The target is an antitoxin Xre/MbcA/ParS-like toxin-binding domain-containing protein from Pseudomonadota.

Target sequence: MADREIDSRVLEVQALAECVFENLLIALDWLAKPNTALGDATPLSCCATATGAQQVRRILLAIEFGGVA

Starting antibody Fv, numbered sequentially along each chain: VH: QVQLQQWGAGLLKPSETLSLTCGVYGESFILSIFSWVRQPPGKRLEWIGEISSTGRTNYHPSLKSRVTISLDMSKNQFSLNLTSVTAADTAVYFCARLSFDRDPGMDPWGQGTLVTVSS VL: DIQMTQSPSFVSASVGDRVTITCRASQGVGNFLAWYQQKPGKAPKLVIYAADKLGSGVPSRFSGSGSGTEFTLTISSLQPEDFATYYCQHLSKGSSFGQGTKLEIK

Modelled complex:
């Protein structure tokens, strides 16, 4: 039950990252690496909670609309 | 720990559709990119395309009009369809996995399937 | 789009020799570069990923270096099992492979 929720959050965040970076590998690489905006946690690890996954989505949208990938 | 096994018909006539399936065993199917690669006899490896666990695809431009890669999450399988084959499509076809949570790079690979298109 | 060029295409060497194979990309690929070993009739086997990291179970005599457009694979002391064809692959924008380097016993 909990694993399915985490898997669903990971898939949603992965799909958004793929859209933002327009590159499947760069999206996976970004999700797997520590991120200073997340206190050096990986975006992937943040998906363990709904709040963490939402924070990752906000970062991805900021990249899409305000920054460089 | 992850193993790939592939299957499908190996002998085709021109204009037929090549159809191969790759099963993924041993670990989670998510956070992965799955690829098809081919190698014509005596020639280099040629990347065909990929599909992520989200279903998003990316194809080599020279094959894009003829290629479909599909994912079945319920069976832990992904497939390759290549339409309108010719003798130029004769090759050994491999499936492969790419994942960044363990060993980034294509590992493991399927065992390979020789596909021959008769002339 | 991104062309991968390997050199040399062919190496004749003896057990114990040091061998270096070079791969050049037509555009920068960052560190999204992998090296593979392939023996006849077999699927390729990952040797190096992320330009310089050893694949699982790969002996430490293999090493990779480089970034951007120029990459090398080095085998510090050849063993009999290392005679094979080696391919580089970029994974930056889609993917493509170099033409291969066949490493043969002298």
């Amino acid at each position: 039950m909990a694993d399915r929720e985490i898997d669903s959050r990971v898939l949603e965040v992965q799909a958004l990252a793929e859209c933002v970076f327009e590159n499947l590998l760069i999206a996976l690489d970004w999700l797997a690496k520590p991120n200073t905006a997340l206190g050096d946690a990986t975006p992937l690890s943040c998906c363990a909670t709904a709040t963490g996954a939402q924070q990752v989505r906000r970062i991805l949208l900021a990249i899409e609309f305000g920054g460089v990938a | 720990q992850v193993q790939l096994q592939q299957w499908g018909a190996g002998l085709l006539k021109p204009s037929e559709t090549l159809s191969l399936t790759c099963g993924v065993y041993g670990e989670s199917f998510i956070l992965s990119i799955f690829s098809w690669v081919r190698q014509p006899p005596g020639k280099r490896l040629e990347w065909i395309g990929e599909i992520s666990s989200t279903g998003r695809t990316n194809y080599h431009p020279s094959l894009k009009s003829r290629v479909t890669i599909s994912l079945d999450m319920s069976k832990n399988q992904f497939s390759l369809n290549l339409t309108s084959v010719t003798a130029a499509d004769t090759a050994v076809y491999f499936c492969a996995r790419l994942s960044f949570d363990r060993d980034p790079g294509m590992d493991p690979w399927g065992q390979g399937t020789l596909v021959t298109v008769s002339s | 789009d991104i062309q991968m060029t390997q050199s040399p295409s062919f190496v004749s060497a003896s057990v114990g020799d040091r061998v270096t194979i070079t791969c050049r990309a037509s555009q920068g690929v960052g560190n999204f570069l992998a090296w593979y070993q392939q023996k006849p009739g077999k699927a390729p086997k990952l040797v190096i990923y992320a330009a310089d990291k050893l694949g699982s179970g790969v002996p430490s005599r293999f090493s990779g270096s480089g970034s951007g457009t120029e990459f090398t694979l080095t085998i510090s002391s050849l063993q009999p099992e290392d005679f094979a064809t080696y391919y580089c692959q970029h994974l930056s924008k889609g993917s493509s492979f170099g033409q291969g380097t066949k490493l043969e016993i002298k």

All structures and effects on binding described here are computed predictions rather than measurements.

Round 1 combines VH S52L/T54L with VL F32R. VH Ser52 and Thr54, in CDR-H2, both hydrogen-bond to target Glu18, while VL Phe32 rests against target Leu25, Ile26 and Asp29. The combination is expected to lower affinity sharply. No reliable binding mode emerges. Leucine cannot hydrogen-bond to the glutamate, a plausible cause, although the arginine may also contribute.

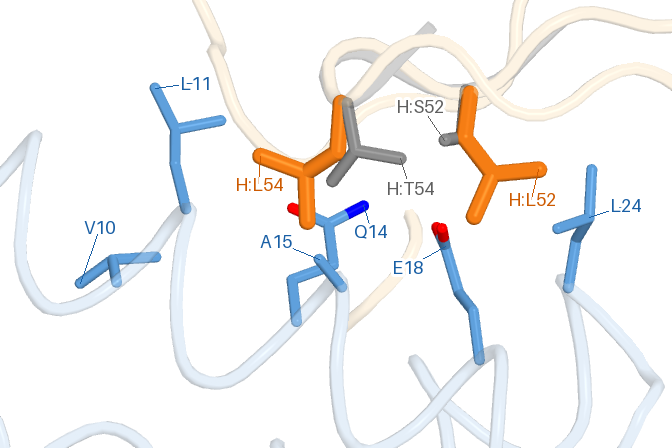
VH S52L/T54L overlaid on the earlier pose near target Gln14, Glu18 and Leu24, with old side chains gray, new ones orange and target residues blue. In every panel, a dashed line is a polar contact in that particular model; the text follows the consensus of the predictions, so the two can differ.

Round 2 tests VH E50T/S52Y/T54Y/L98V. Besides the two hydroxyl residues at target Glu18, it replaces Glu50, which touches target Leu24, and Leu98, which touches target Leu25. According to the prediction, this variant binds far worse than the starting design. Its placement is uncertain. Tyrosine keeps a hydroxyl but carries it much farther from the backbone, probably too far to reproduce the original bonds.

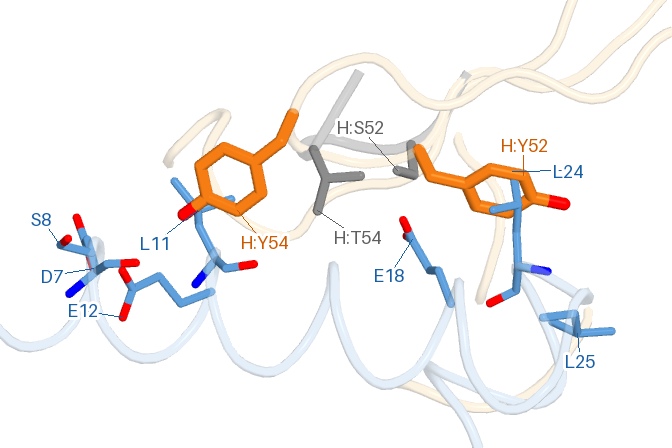
VH S52Y/T54Y overlaid on the earlier pose near target Leu11, Glu18 and Leu24.

Round 3 introduces VH I30G/S52G/S99D and VL L91V. VH Ile30 contacts target Asp7 and Leu11, Ser52 bonds to target Glu18, Ser99 grazes target Leu28, and VL Leu91 meets target Leu25. With these mutations, the modelled association seems to deteriorate. No dependable pose is found. Glycine removes the hydroxyl at VH 52, suggesting that avoiding bulk there is not enough, though the other mutations confound this reading.

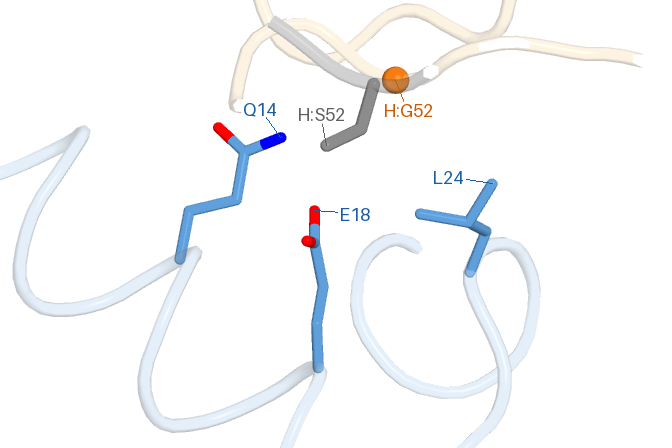
VH S52G beside target Gln14, Glu18 and Leu24.

Round 4 makes VH I30Q/S52N/R56Y/F100L. Along with Ile30 and Ser52, it alters Arg56, which lies against target Glu18 and Leu24, and Phe100, which covers target Leu25 and Leu28. If these mutations were made, binding would probably be severely compromised. The complex cannot be modelled with confidence. Losing both a positive charge near the glutamate and an aromatic ring over the leucines may be responsible.

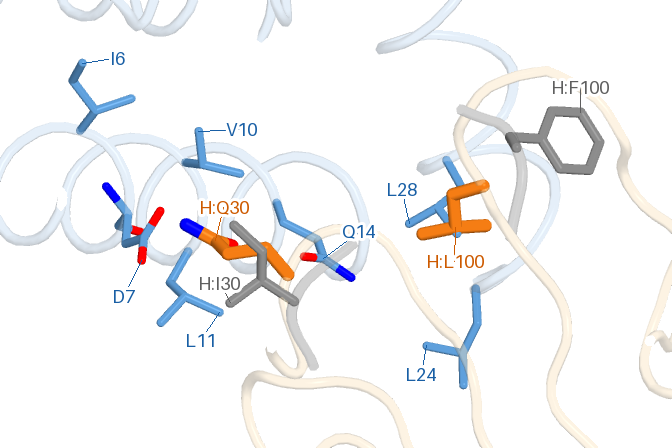
VH I30Q/F100L overlaid on the earlier pose near target Asp7, Leu11 and Leu28.

Round 5 tests VH D103S alone, at a CDR-H3 position with no persistent target contact. There is reason to expect that it makes binding stronger, and the variant becomes the current lead. The serine forms no lasting contact either, so direct interactions do not explain the gain.

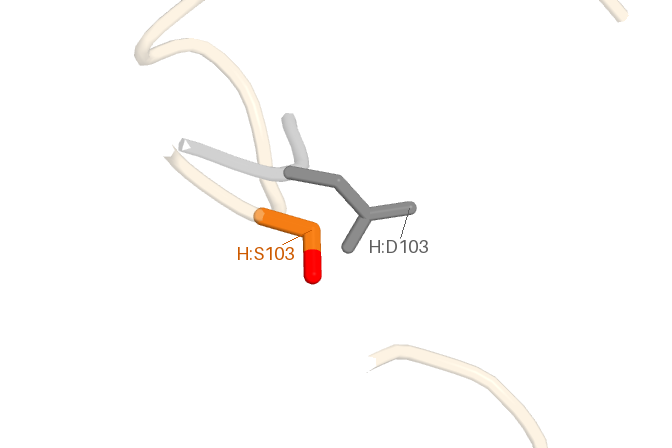
VH D103S, with no target residue close enough to be drawn.

Round 6 applies VH L31G/S32R/E50P/S53R. Leu31 sits against target Val10, Leu28 and Leu44, and Ser32 brushes target Gln14 and Leu28. Glu50 touches target Leu24, and Ser53 hydrogen-bonds to target Gln14. The set is expected to lower affinity greatly. The binder shifts, with the VH Gly31 backbone bonding to target Gln14, Pro50 meeting target Leu24 and Leu25, and Arg53 reaching target Leu11. These contacts apparently cannot make up for the lost leucine packing and the displacement of CDR-H2.

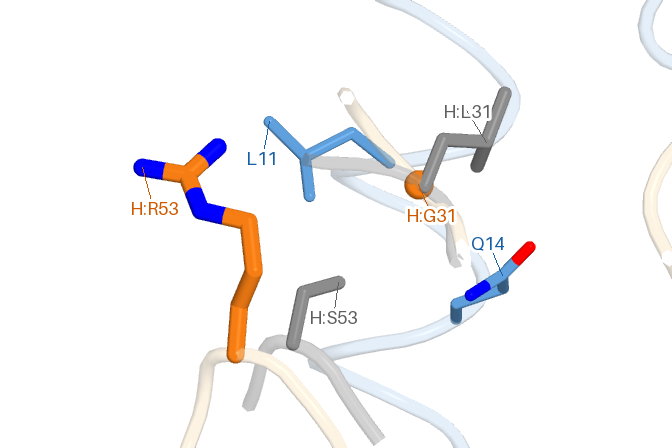
VH L31G/S53R near target Leu11 and Gln14, with the old binder overlaid on the new pose.

Round 7 isolates VH S52L, replacing the serine that bonds to target Glu18 and touches target Leu24. The variant is predicted to bind far worse than the current lead. This mutation alone is enough to leave the pose unresolved. The site likely needs a compact hydrogen-bond donor, which also fits the results with tyrosine, glycine and asparagine.

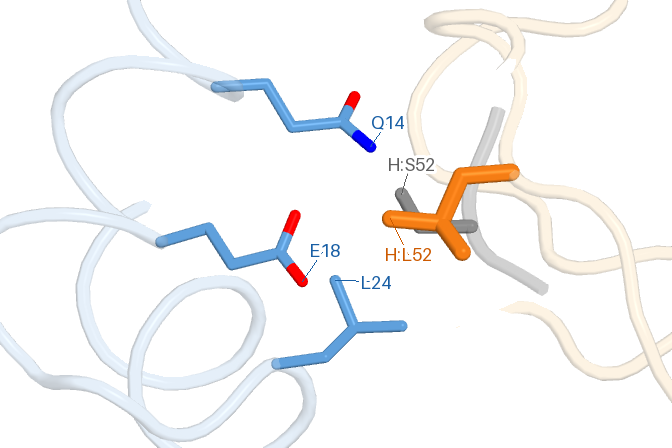
VH S52L beside target Gln14, Glu18 and Leu24.

Round 8 tests VH S32I/S53N/F100W. Ser32 lies at the edge of the interface, Ser53 bonds to target Gln14, and Phe100 now contacts target Leu25, Leu28, Asp29 and Ala32. With these mutations, the predicted association improves, and all three enter the current lead. Ile32 remains peripheral, Asn53 keeps the bond to Gln14, and Trp100 lies on target Leu28, Ala32 and Leu44. A salt bridge from VH Arg56 to target Glu18 is lost. The larger ring may suit this nonpolar surface, but no mutation can be credited individually.

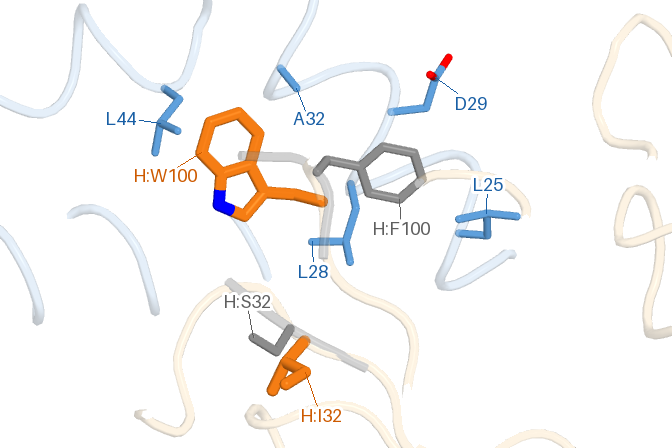
VH S32I/F100W near target Leu28, Ala32 and Leu44.

Round 9 pairs VH N53D/T54S with VL F32V/S92I. VH Asn53 bonds to target Gln14, and Thr54 bonds to target Glu18 while touching Leu11, Gln14 and Ala15 of the same chain. VL Phe32 covers target Leu25, Ile26 and Asp29, and the Ser92 backbone bonds to target Asn23. These mutations would probably compromise binding badly. Both VH hydrogen bonds survive, but Ser54 packs only against Ala15, VL Val32 scarcely reaches Leu25, and VL Ile92 loses the Asn23 bond. Thinner packing is a likely cause.

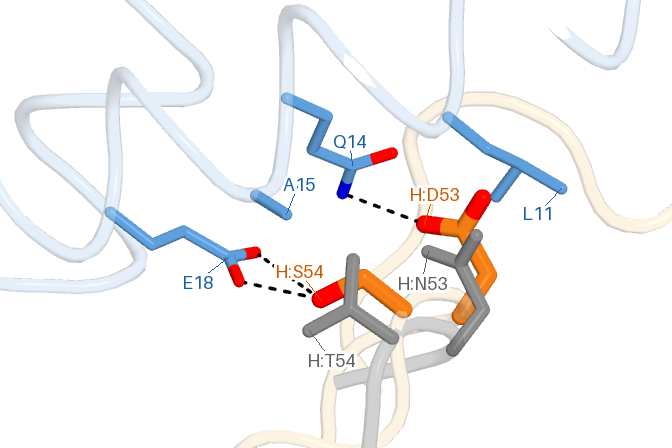
VH N53D/T54S beside target Leu11, Gln14, Ala15 and Glu18.

Round 10 combines VH S99G/D107H, at CDR-H3 positions without stable target contacts, with VL S92W, where the backbone bonds to target Asn23. There is reason to expect that binding becomes neither stronger nor weaker, so the current lead stays. The new VH residues remain out of contact. VL Trp92 gives up the hydrogen bond and packs against target Ile26, perhaps an even exchange.

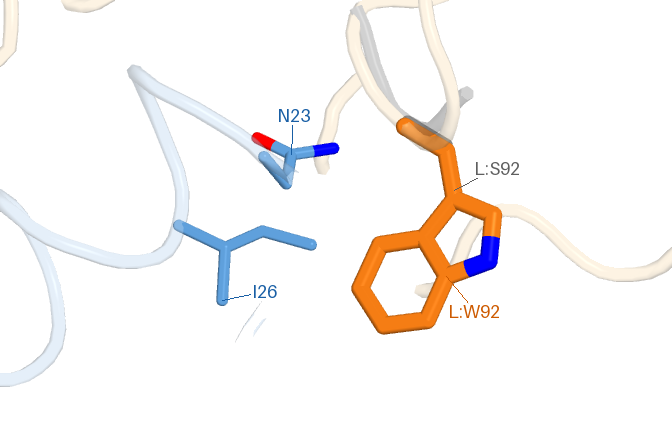
VL S92W near target Asn23 and Ile26.

Round 11 makes VH T54L/P104A and VL N31Y/F32Y. VH Thr54 bonds to target Glu18, and VL Phe32 covers target Leu25, Ile26 and Asp29. VH Pro104 and VL Asn31 only skim target Leu25 and Lys33, respectively. The combination is expected to lower affinity substantially. No credible pose results. As in round 1, leucine at VH 54 removes a donor for Glu18, but its effect is again mixed with others.

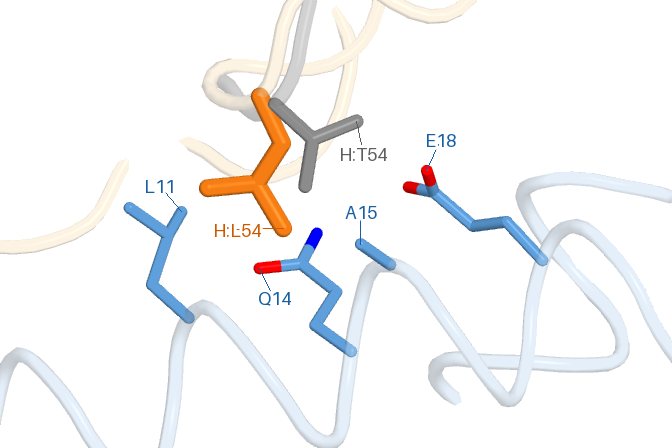
VH T54L overlaid on the earlier pose beside target Leu11, Gln14, Ala15 and Glu18.

Round 12 introduces VH L31I/R56W and VL S92D. VH Leu31 contacts target Val10, Leu28 and Leu44, Arg56 flanks target Glu18 and Leu24, and VL Ser92 bonds to target Asn23. According to the prediction, the variant binds much worse than the current lead. Its position on the target is unclear. Isoleucine's branching may fit the leucine site poorly, or Glu18 may need its positive neighbor.

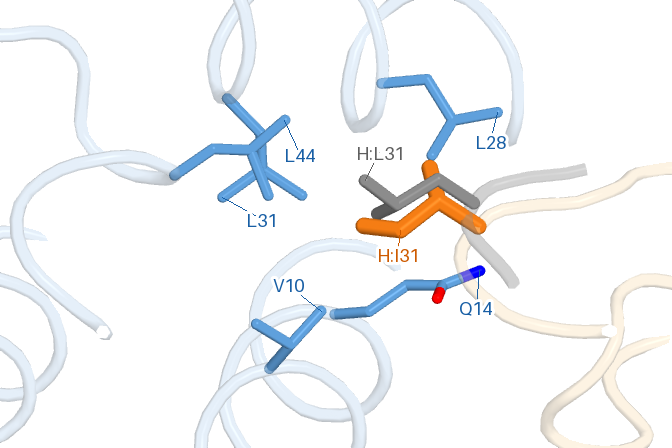
VH L31I near target Val10, Leu28 and Leu44.

Round 13 tests VH I30N/E50F/S103W with VL F32N. In the current lead, VH Ile30 touches target Val10, Glu50 touches target Leu24, and Ser103 grazes target Leu25 and Asp29, both also contacted by VL Phe32. The modelled association seems to hold, and the mutations are not kept. The pose shifts. VH Phe50 meets target Leu25, and Trp103 packs on target Leu28 and Ala32 while bonding to target Asp29. VL Asn32 hydrogen-bonds to target Asp29 and Lys33. These gains may be offset by VH Leu31 leaving target Leu28 and Leu44.

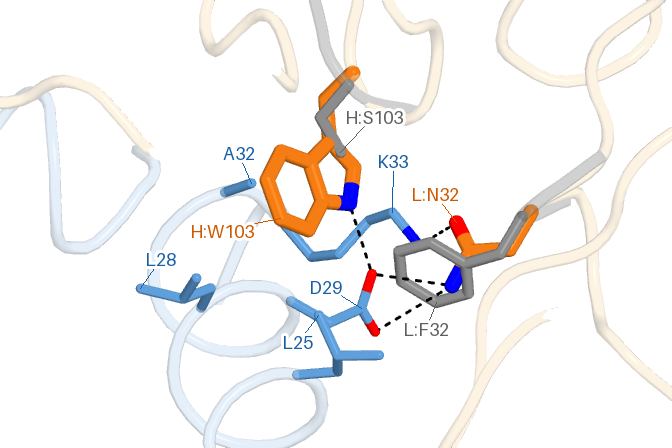
VH S103W and VL F32N near target Leu28, Asp29, Ala32 and Lys33, with the old binder overlaid on the new pose.

Round 14 applies VH E50V/S52L/P104L. Glu50 and Ser52 border target Leu24, Ser52 also bonds to target Glu18, and Pro104 lightly touches target Leu25. If these mutations were made, binding would probably be greatly impaired. No trustworthy pose is obtained. Given round 7, S52L could account for this, so little is learned about the other two.

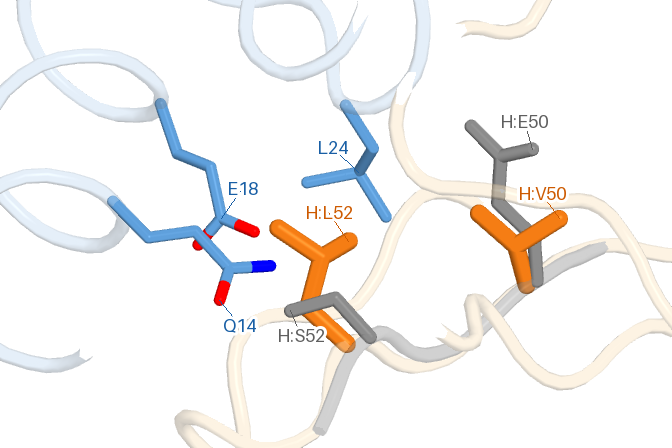
VH E50V/S52L overlaid on the earlier pose near target Gln14, Glu18 and Leu24.

Round 15 makes VH S99G/W100F/S103D/D107H, restoring the starting residues at 100 and 103. Trp100 rests on target Leu28, Ala32 and Leu44, Ser103 grazes target Leu25 and Asp29, and Ser99 and Asp107 have no steady partners. There is reason to expect stronger binding, and this variant becomes the current lead. Phe100 covers target Leu25, Leu28 and Asp29, while VH Asp101 gains target Leu44 and VH Leu31 gains target Leu31. Gly99, Asp103 and His107 make no steady contact, so a change in loop shape may be involved. Evidently the mutations at 100 and 103 are not indispensable in this background.

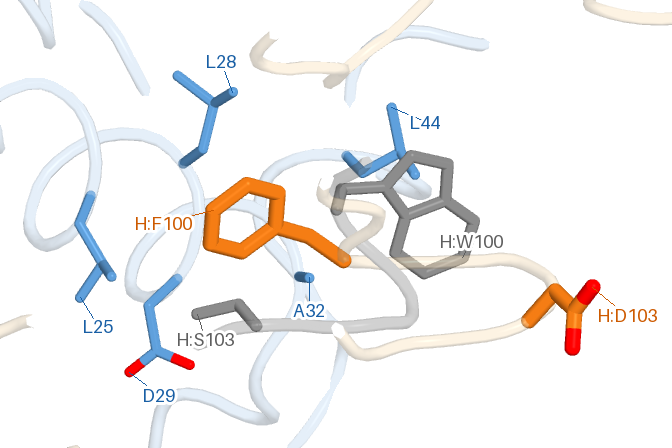
VH W100F/S103D near target Leu25, Leu28, Asp29, Ala32 and Leu44.

Round 16 combines VH I32S/N53S/D101L with VL G30Y. VH Ile32 grazes target Leu28, Asn53 bonds to target Gln14, and Asp101 touches target Leu44, whereas VL Gly30 has no regular partner. The set is expected to lower affinity markedly. Ser53 keeps the hydrogen bond and Leu101 adds target Ala32, while VL Phe32 loses target Asp29. Such modest changes do not explain the size of the drop.

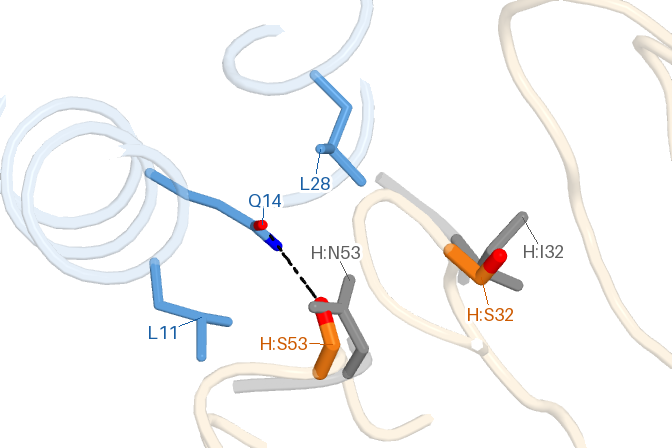
VH I32S/N53S near target Leu11, Gln14 and Leu28.

Round 17 tests VH N53T/L98M/D101M with VL L91W. VH Asn53 bonds to target Gln14, and Asp101 touches target Leu44. VL Leu91 packs against target Leu25, which VH Leu98 just reaches. The variant is predicted to bind far worse than the current lead. Each new residue keeps its predecessor's partner, but VL Phe32 loses Leu25, possibly through crowding. Rounds 16 and 17 both replace VH Asn53 and Asp101, so either may matter more than its contacts suggest.

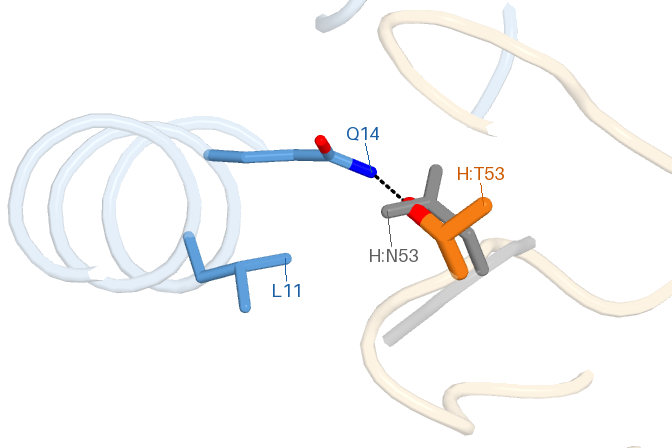
VH N53T beside target Leu11 and Gln14.

Round 18 tests VL S92W alone, at the residue whose backbone bonds to target Asn23. The predicted association seems to hold, and the current lead is retained. As in round 10, tryptophan trades that bond for packing against target Ile26, and the two interactions appear to be of similar value.

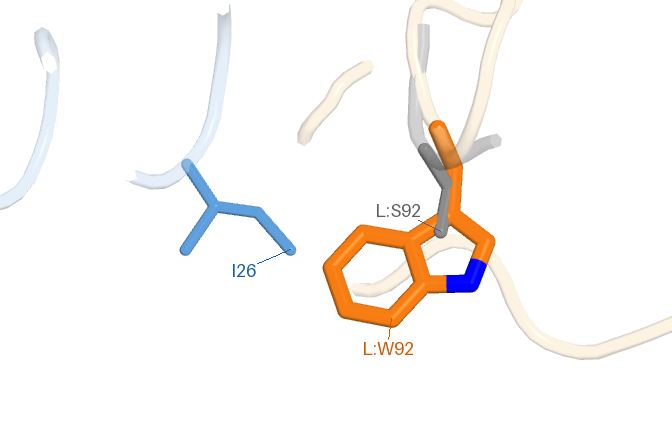
VL S92W beside target Ile26.

The best design overall comes from round 15 and differs from the start by VH S32I/S53N/S99G/D107H. It is predicted to bind far better than the starting Fv, with a confidently modelled interface.

Final sequence: VH: QVQLQQWGAGLLKPSETLSLTCGVYGESFILIIFSWVRQPPGKRLEWIGEISNTGRTNYHPSLKSRVTISLDMSKNQFSLNLTSVTAADTAVYFCARLGFDRDPGMHPWGQGTLVTVSS VL: DIQMTQSPSFVSASVGDRVTITCRASQGVGNFLAWYQQKPGKAPKLVIYAADKLGSGVPSRFSGSGSGTEFTLTISSLQPEDFATYYCQHLSKGSSFGQGTKLEIK

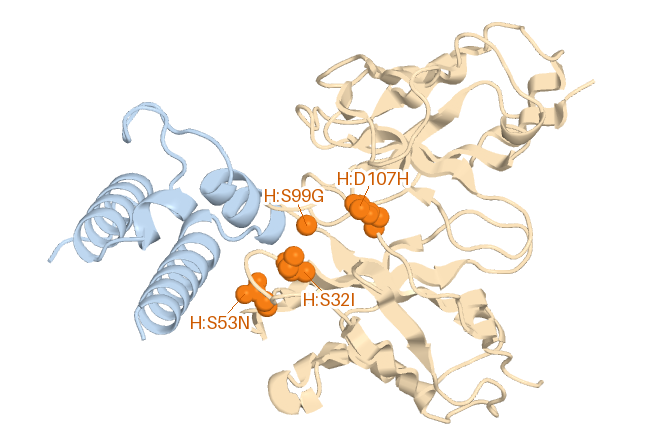
The final complex, with the target pale blue, the binder pale orange and side chains that differ from the start as orange spheres.

The predictions favor a binder that engages two neighboring surfaces. The polar one centers on target Gln14 and Glu18. VH Ser52 and Thr54 supply short hydroxyl side chains to Glu18, VH Arg56 adds a salt bridge, and VH Asn53 bonds to Gln14. The evidence is firmest at VH 52, where leucine alone causes a large predicted loss. Every variant that changes VH 54 or 56 also fares much worse, though always alongside other mutations.

The nonpolar surface runs across target Leu24, Leu25, Ile26, Leu28, Leu31, Ala32 and Leu44. In the favored pose it is covered by aliphatic residues at VH Leu31, VH Ile33 and VL Leu91, and by aromatic rings at VH 100 and VL 32. At its edges, VH Glu50 and Asp101 touch target Leu24 and Leu44, and VL 92 accepts serine or tryptophan.

The predictions argue against bulky or hydroxyl-free replacements at VH 52 and 54, against removing the charge at VH 56, and against stripping the nonpolar cover without compensating contacts. Larger hydrophobic residues bring no automatic benefit. The predicted gains come with the core contacts largely preserved and the surrounding loop residues adjusted.